Target, cytochrome c from Acidobacteriota (possibly a single domain): MSLLRCTLPLVAVVATFSTAALAQDPPAEGKDLFKKNCVMCHGEDGAGSDMGKMLKVKDLRSKEIQDMTDDKIKDVIKNGNGSMPAFKGTFTDEQIDQLLKVIRSFKPKN

Starting nanobody (VHH): EVQVVESGGGLVQPGGSLRLSCAASGFSISTSGVLLGWYRQAPGNQHERVAIISSGGDTQYPDSVKGRFTISRDNAKNTGYLQMNSLKSEDTAVYYCATFTLTRGGKFVEYWGQGTQVTVSS

The two are predicted to dock like this:
Amino acid sequence: MSLLRCTLPLVAVVATFSTAALAQDPPAEGKDLFKKNCVMCHGEDGAGSDMGKMLKVKDLRSKEIQDMTDDKIKDVIKNGNGSMPAFKGTFTDEQIDQLLKVIRSFKPKN
Amino acid sequence: EVQVVESGGGLVQPGGSLRLSCAASGFSISTSGVLLGWYRQAPGNQHERVAIISSGGDTQYPDSVKGRFTISRDNAKNTGYLQMNSLKSEDTAVYYCATFTLTRGGKFVEYWGQGTQVTVSS
């Protein structure tokens, strides 16, 4: 008596989870905060406005800025640096996180 | 209470020189985040920036005046200056001193003088 070998191929339905791991847009609230509070010096694209460049604002798209840690960027927003005003007491920690996402969105594509 | 006042305008021949002064009061031009600039307006035109200086001493000029105009300041006198050399008829305009102070809202508070006439004519 030969036992029937059932070699059923397991059709694994691979649910490919397409996480949106591509470049994501920053939150709309963060974009609005940036436009209202930062664009006058940093420009819409983070490159620095004419007036901002006179105050030595760095290009937010640059490797120098984008290689900074999240904590360091948040510290600069909170406490200011040189001509950049301090924003502690103006923004909540959540709002600063949203602004960080906007700043990261200026990083050039790979 | 805060104001800037220009002086030193006048009539000069082509190739001549003038030095404009901008006396500031009610604030210090040496304060971090303050910019001091010179602007000009000819009839029918918009304001054109011709020089700007930061509290750190960095300067910028448009190509139309670069090499001929020099902005400077004396922090002790709280006064900005515009040295204008090799003047041309197209430099004829009302010249304004303006200051820009960065605020916590990321905006500049602007103070403008009343203007001083510069006329370059033979």

The site centres on a hydrophobic helical patch formed by target Met51, Met54 and Leu55, which binder Leu35, Ile52, Ser54, Gln60, Phe100 and Phe108 cover. In CDR3, Phe108 also reaches target Met40 and Cys41, Leu102 rests on target Cys41 and Pro85, and Arg104 hydrogen-bonds to target Thr90. In CDR2, Asp58 forms a salt bridge with target Lys56.

Numbering is sequential along each chain, not by an antibody scheme, and residues are the binder's unless marked as the target's. All structures and outcomes here are computed predictions, and none has been measured.

## Round 1

Q60I+L102G+T103Y+G105Q is predicted to destabilize the complex, so the starting design remains the parent. The variant has no reliable docking pose. Glycine removes the Leu102 side chain that lay against target Cys41 and Pro85, and may loosen CDR3. That is a plausible cost, but it cannot be separated from the other substitutions, including the replacement of Gln60 beside target Met54.

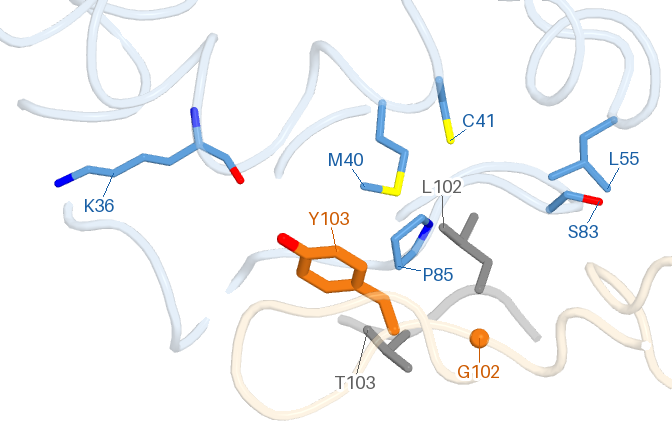
T103Y and L102G overlaid on the parent's pose near target Cys41 and Pro85, with old side chains gray, new ones orange and target residues blue. These views use one predicted model apiece and draw its polar contacts as dashes; a bond that most other predictions lack is treated as absent in the text.

## Round 2

K107N leaves predicted binding about the same and is not kept. Lys107 only grazes target Lys36 and Met40, whereas the shorter, neutral asparagine hydrogen-bonds to the backbone of target Lys36. The new bond may do little more than replace one with water.

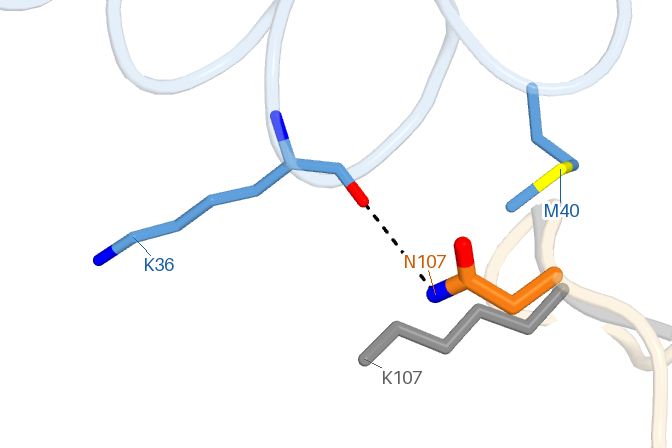
K107N beside target Lys36 and Met40.

## Round 3

With G33Y, the modelled interface is no better or worse, and the parent stays. The tyrosine rests against target Ser83 and hydrogen-bonds to the backbone of target Gly82, where glycine offered little. However, Leu102 loses its packing against target Pro85, so gain and loss may cancel.

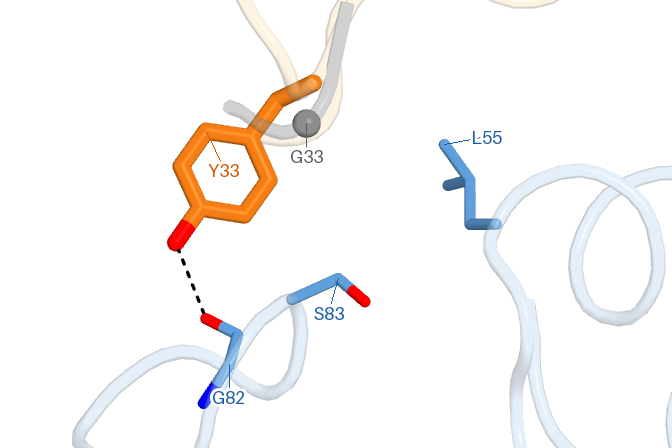
G33Y with target Leu55, Gly82 and Ser83.

## Round 4

S54N+G56W+R104Q+G105S is predicted to strengthen binding and becomes the parent. Asn54 keeps the packing against target Met54 and adds a hydrogen bond to its backbone. Trp56 lays a broad ring over target Leu55 and Lys56, where glycine had no steady contact.

In CDR3, Gln104 gives up the hydrogen bond to target Thr90, Ser105 brushes target Phe87, and Leu102 gains packing against target Leu55. The fuller CDR2 contact could explain the gain, though none of these substitutions is tested alone.

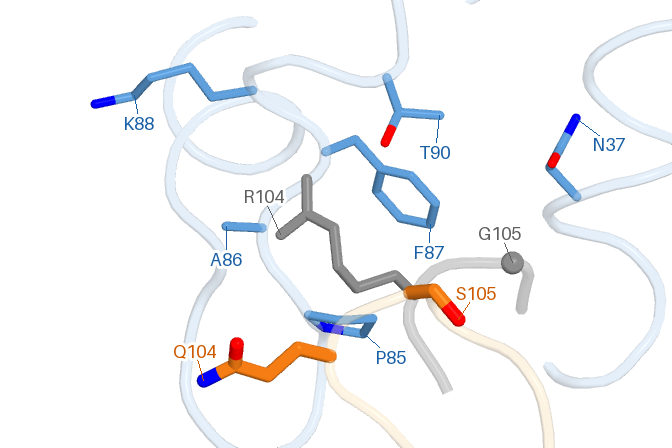
R104Q and G105S near target Pro85, Ala86, Phe87 and Thr90.

## Round 5

The modelled interface deteriorates sharply with I52V+N54L, which is discarded. No dependable pose emerges. Valine shortens the side chain that reached target Met51 and Met54, and leucine lacks the amide with which Asn54 can bond to the target backbone. Either loss could be responsible.

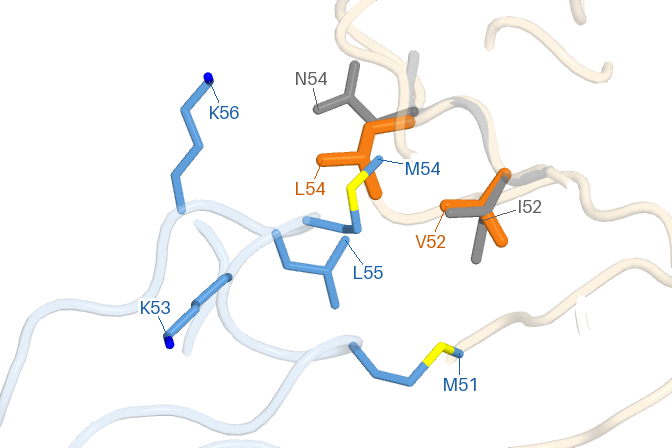
N54L and I52V placed on the parent's pose beside target Met51 and Met54.

## Round 6

N54I+T59F+S105W+K107L is expected to hurt badly, and the parent is retained. In the parent, Asn54 and Lys107 hydrogen-bond to the backbones of target Met54 and Lys36, respectively, which aliphatic side chains cannot do. Large rings also replace the lightly engaged Thr59 and Ser105. The variant cannot be placed with confidence, so lost bonds and crowding are only possible causes.

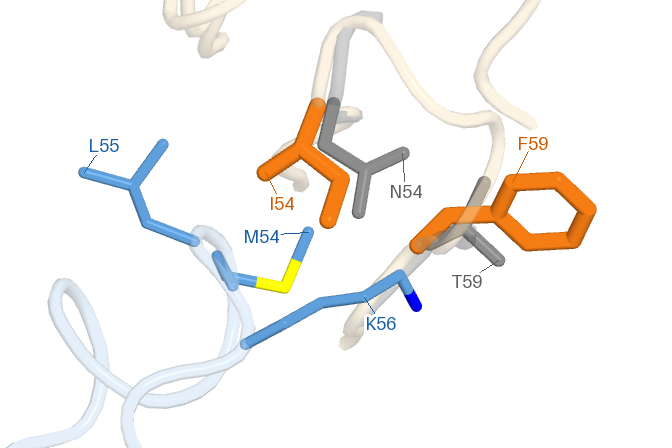
N54I and T59F overlaid on the parent's pose near target Met54, Leu55 and Lys56.

## Round 7

I53V+W56M+T59W+L102Q is predicted to weaken binding greatly and is dropped. Its docking is uncertain. In the parent, both Trp56 and Leu102 lean on target Leu55, so a slimmer methionine and a polar glutamine might cover that leucine less well. The changes at positions 53 and 59, which only skim target Met54, may also contribute.

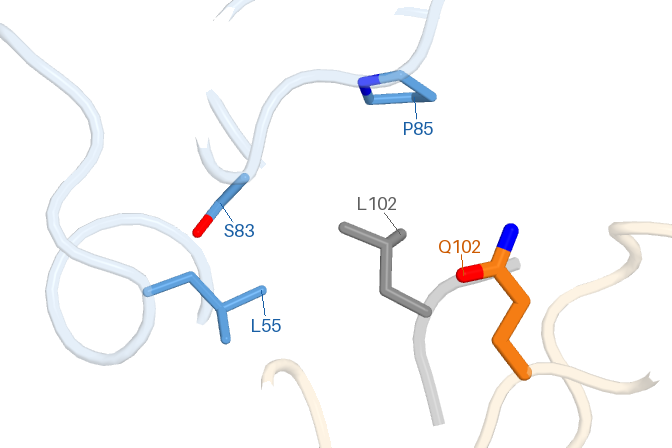
L102Q on the parent's pose, with target Leu55, Ser83 and Pro85.

## Round 8

K107N returns on the current parent, and this time the modelled interface improves, so it is carried forward. Both lysine and asparagine hydrogen-bond to the backbone of target Lys36 here. The difference lies nearby, where Ser105 gains a backbone hydrogen bond with target Asn37. Asparagine may let the loop, altered in round 4, settle differently. A substitution that is neutral in one background can matter in another.

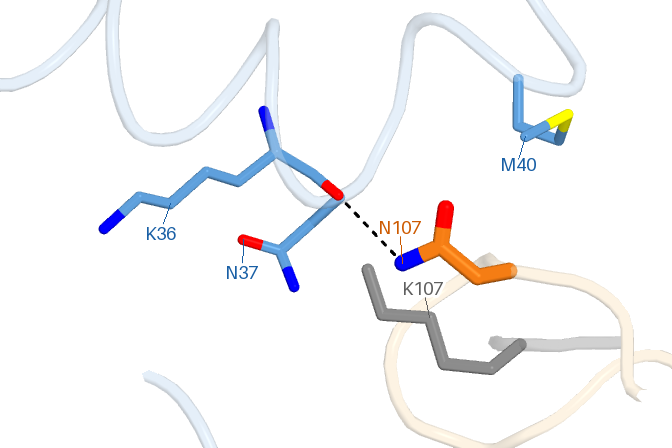
K107N with target Lys36, Asn37 and Met40.

## Round 9

F100H is predicted to destabilize the complex and is not adopted. Histidine still lies against target Met51, but the bond between Ser105 and target Asn37 disappears. A smaller, more polar ring probably suits the nonpolar methionine less well and may shift the rest of CDR3.

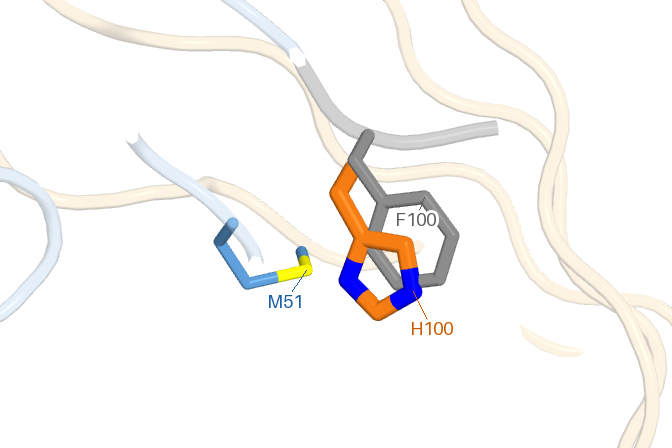
F100H beside target Met51.

## Round 10

A large loss of predicted binding follows L35I+I52R+N54W+W56M, so the parent stands. All four replaced residues contact the hydrophobic patch, and the variant finds no convincing pose. Arginine would bring charge against target Met51 and Met54, while tryptophan would put bulk where Asn54 bonds to the target backbone. Their separate effects are unknown.

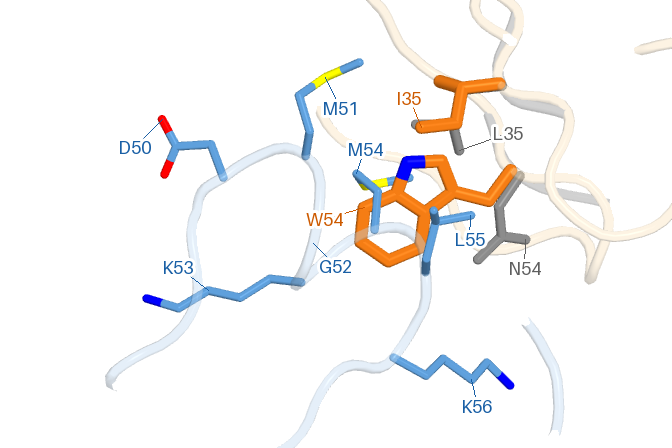
N54W and L35I superposed on the parent's pose near target Met51, Met54 and Leu55.

## Round 11

T101V is predicted to stabilize the complex and joins the parent. Neither threonine nor valine makes steady contact with the target, so the contacts do not explain the result. Swapping a hydroxyl for a methyl might favor a useful CDR3 shape.

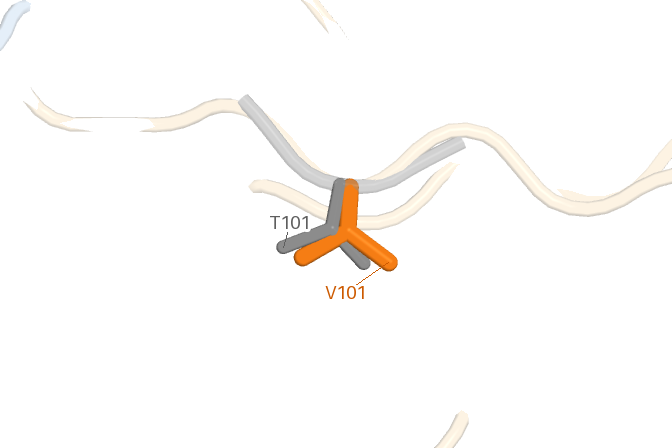
T101V, with no target residue close enough to draw.

## Round 12

With F100N the modelled interface deteriorates severely, and Phe100 stays. The ring that covered target Met51 is gone, and no reliable pose remains. Together with the milder loss for histidine, this suggests that the position needs a large nonpolar surface.

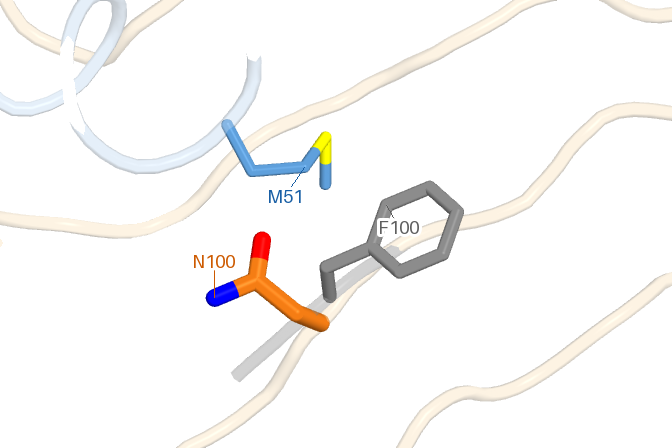
F100N laid onto the parent's pose beside target Met51.

## Round 13

L35I+I53V+W56Q+F100I is expected to hurt substantially and is set aside. The variant's placement is unresolved. Leu35, Trp56 and Phe100 together cover target Met51, Met54, Leu55 and Lys56 in the parent. The isoleucines stay hydrophobic but branch close to the backbone, so shape may matter, although the simultaneous changes at positions 53 and 56 prevent a firm conclusion.

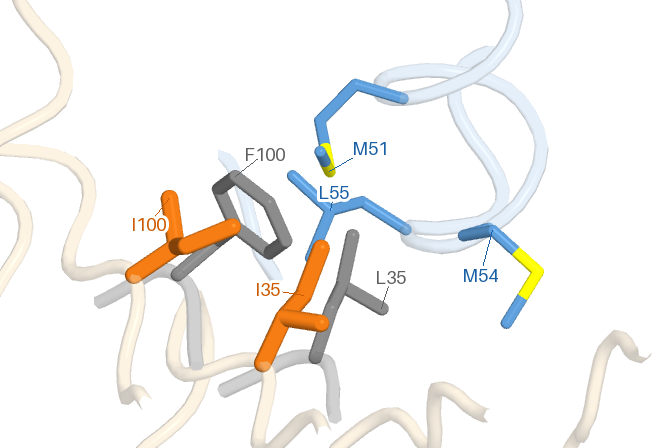
L35I and F100I with target Met51, Met54 and Leu55.

## Round 14

S32G makes no appreciable difference to predicted binding, and the parent is unchanged. Ser32 has a backbone hydrogen bond with target Ser83, while glycine makes only glancing contact. That bond appears to contribute little.

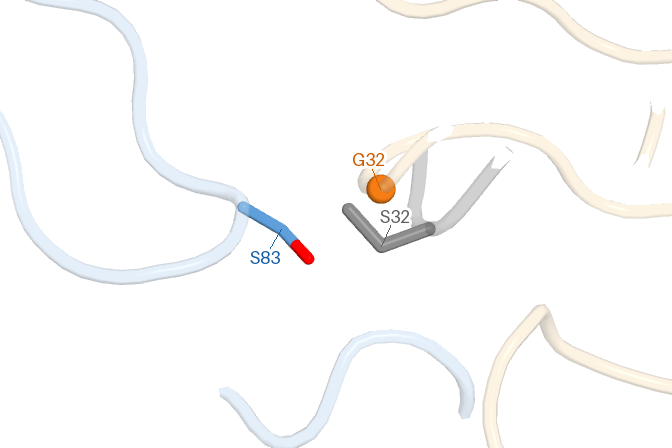
S32G next to target Ser83.

## Round 15

S32I+W56S is expected neither to help nor to hurt, and is not kept. Ile32 trades the hydrogen bond with target Ser83 for packing against it, and Ser56 loses the tryptophan's contacts with target Leu55 and Lys56. Either the substitutions offset each other, or Trp56 matters less than its size suggests.

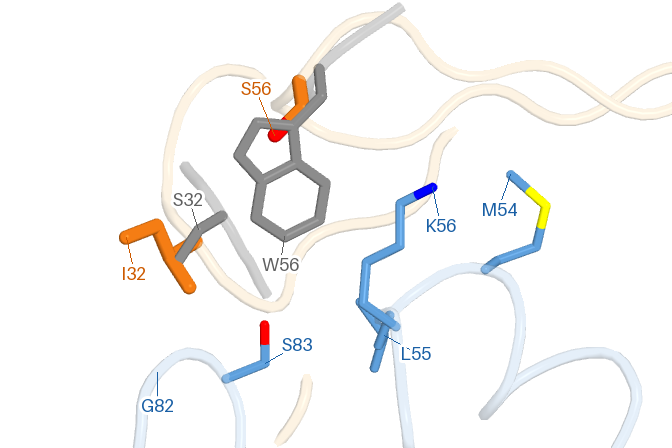
W56S and S32I near target Leu55, Lys56 and Ser83.

## Round 16

The modelled interface improves with S32I+Q60K, which becomes the parent. Ile32 again rests on target Ser83. Lys60 preserves the packing against target Met54 and adds a salt bridge to target Asp50, which framework Arg49 now pairs with too. Lysine suits this spot because its hydrocarbon stem can lie on methionine while its charged tip reaches the carboxylate. The charge pairing is a likely contributor, but Q60K is not tested alone.

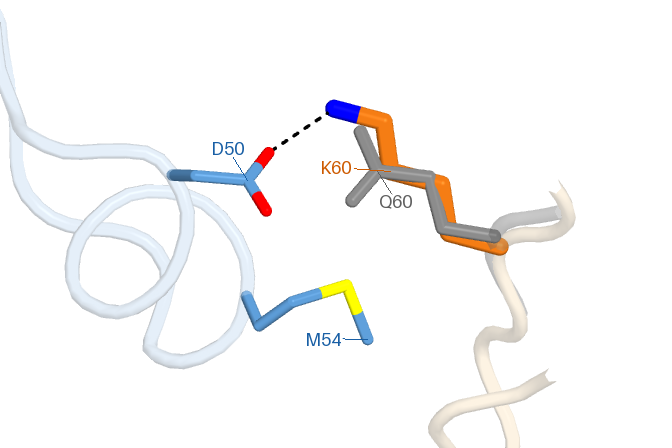
Q60K with target Asp50 and Met54.

## Round 17

L35K is predicted to destabilize the complex severely and is rejected. Leu35 sits against target Met51, Met54 and Leu55, and with lysine there the binder has no trustworthy pose. Unlike position 60, this position probably buries the charge without an acidic partner.

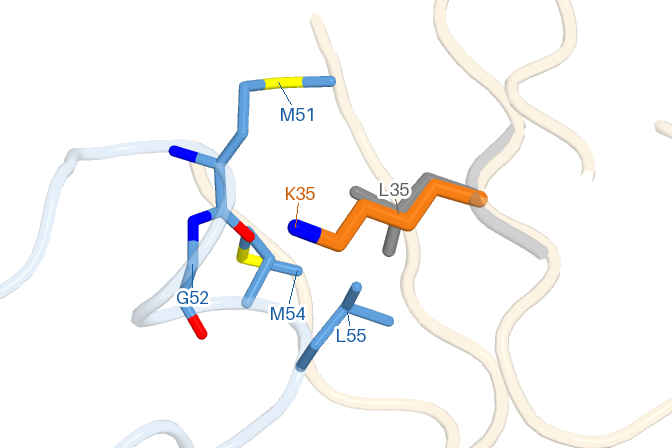
L35K on the parent's pose, facing target Met51, Met54 and Leu55.

## Round 18

Predicted binding weakens greatly with D58Y+L102F, so the parent holds. Tyrosine cannot keep the salt bridge from Asp58 to target Lys56. Leu102 by now only brushes target Cys41, Leu55, Ser83 and Pro85, but a rigid ring may not fit there. With no credible pose for the variant, either explanation remains open.

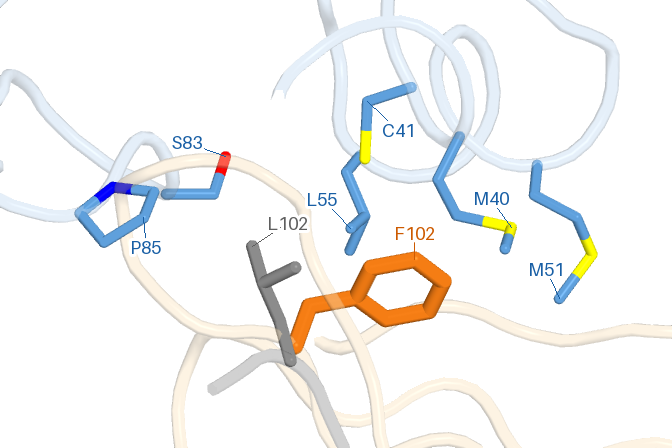
L102F overlaid on the parent's pose among target Cys41, Leu55, Ser83 and Pro85.

## Round 19

G33D+I52P+F100Y+G106L is expected to hurt severely and is not carried forward. The docking is again uncertain. Proline may distort the strand where Ile52 meets target Met51 and Met54, while aspartate and tyrosine add polar groups near the hydrophobic patch. Leucine may also be too large to replace Gly106, which lies close to target Asn37, Pro85 and Phe87.

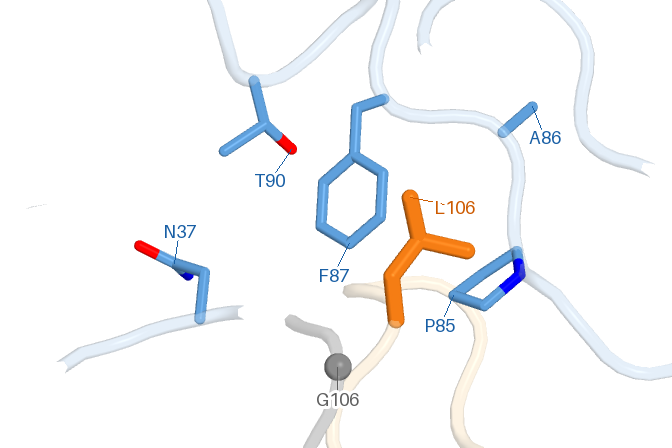
G106L placed on the parent's pose near target Asn37, Pro85 and Phe87.

## The resulting design

The best design is the parent from round 16: EVQVVESGGGLVQPGGSLRLSCAASGFSISTIGVLLGWYRQAPGNQHERVAIINSWGDTKYPDSVKGRFTISRDNAKNTGYLQMNSLKSEDTAVYYCATFVLTQSGNFVEYWGQGTQVTVSS

It carries S32I+S54N+G56W+Q60K+T101V+R104Q+G105S+K107N. It is predicted to bind far better than the starting design, with moderate confidence in the modelled interface.

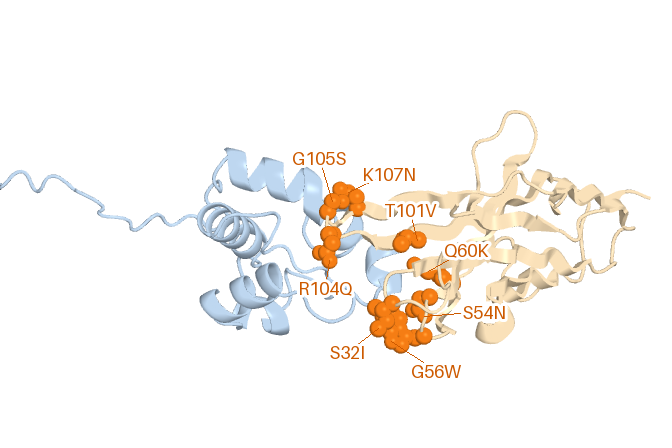
The whole final complex, with the target pale blue, the binder pale orange and side chains that differ from the start as orange spheres.

## What this target wants

The predictions favor a nonpolar core of Leu35, Ile52, Phe100 and Phe108 over target Met51, Met54 and Leu55. Single substitutions support leucine at 35 and phenylalanine at 100. Ile52 changes only in combinations and Phe108 is never varied, so their case rests mainly on contacts.

Around that core, the favored design pairs charges: Asp58 with target Lys56, and Lys60 and Arg49 with target Asp50. Small polar residues supply hydrogen bonds, with Asn54 and Asn107 reaching the target backbone and Ser105 meeting target Asn37. Valine is preferred to threonine at 101 despite making no steady contact. Ile32 and Trp56 add packing, though both positions appear more tolerant.

The predictions argue against charge at 35 and smaller polar residues at 100. Combinations that replace Ile52, Asn54, Asp58 or Leu102 also fare poorly, although the individual causes remain unresolved.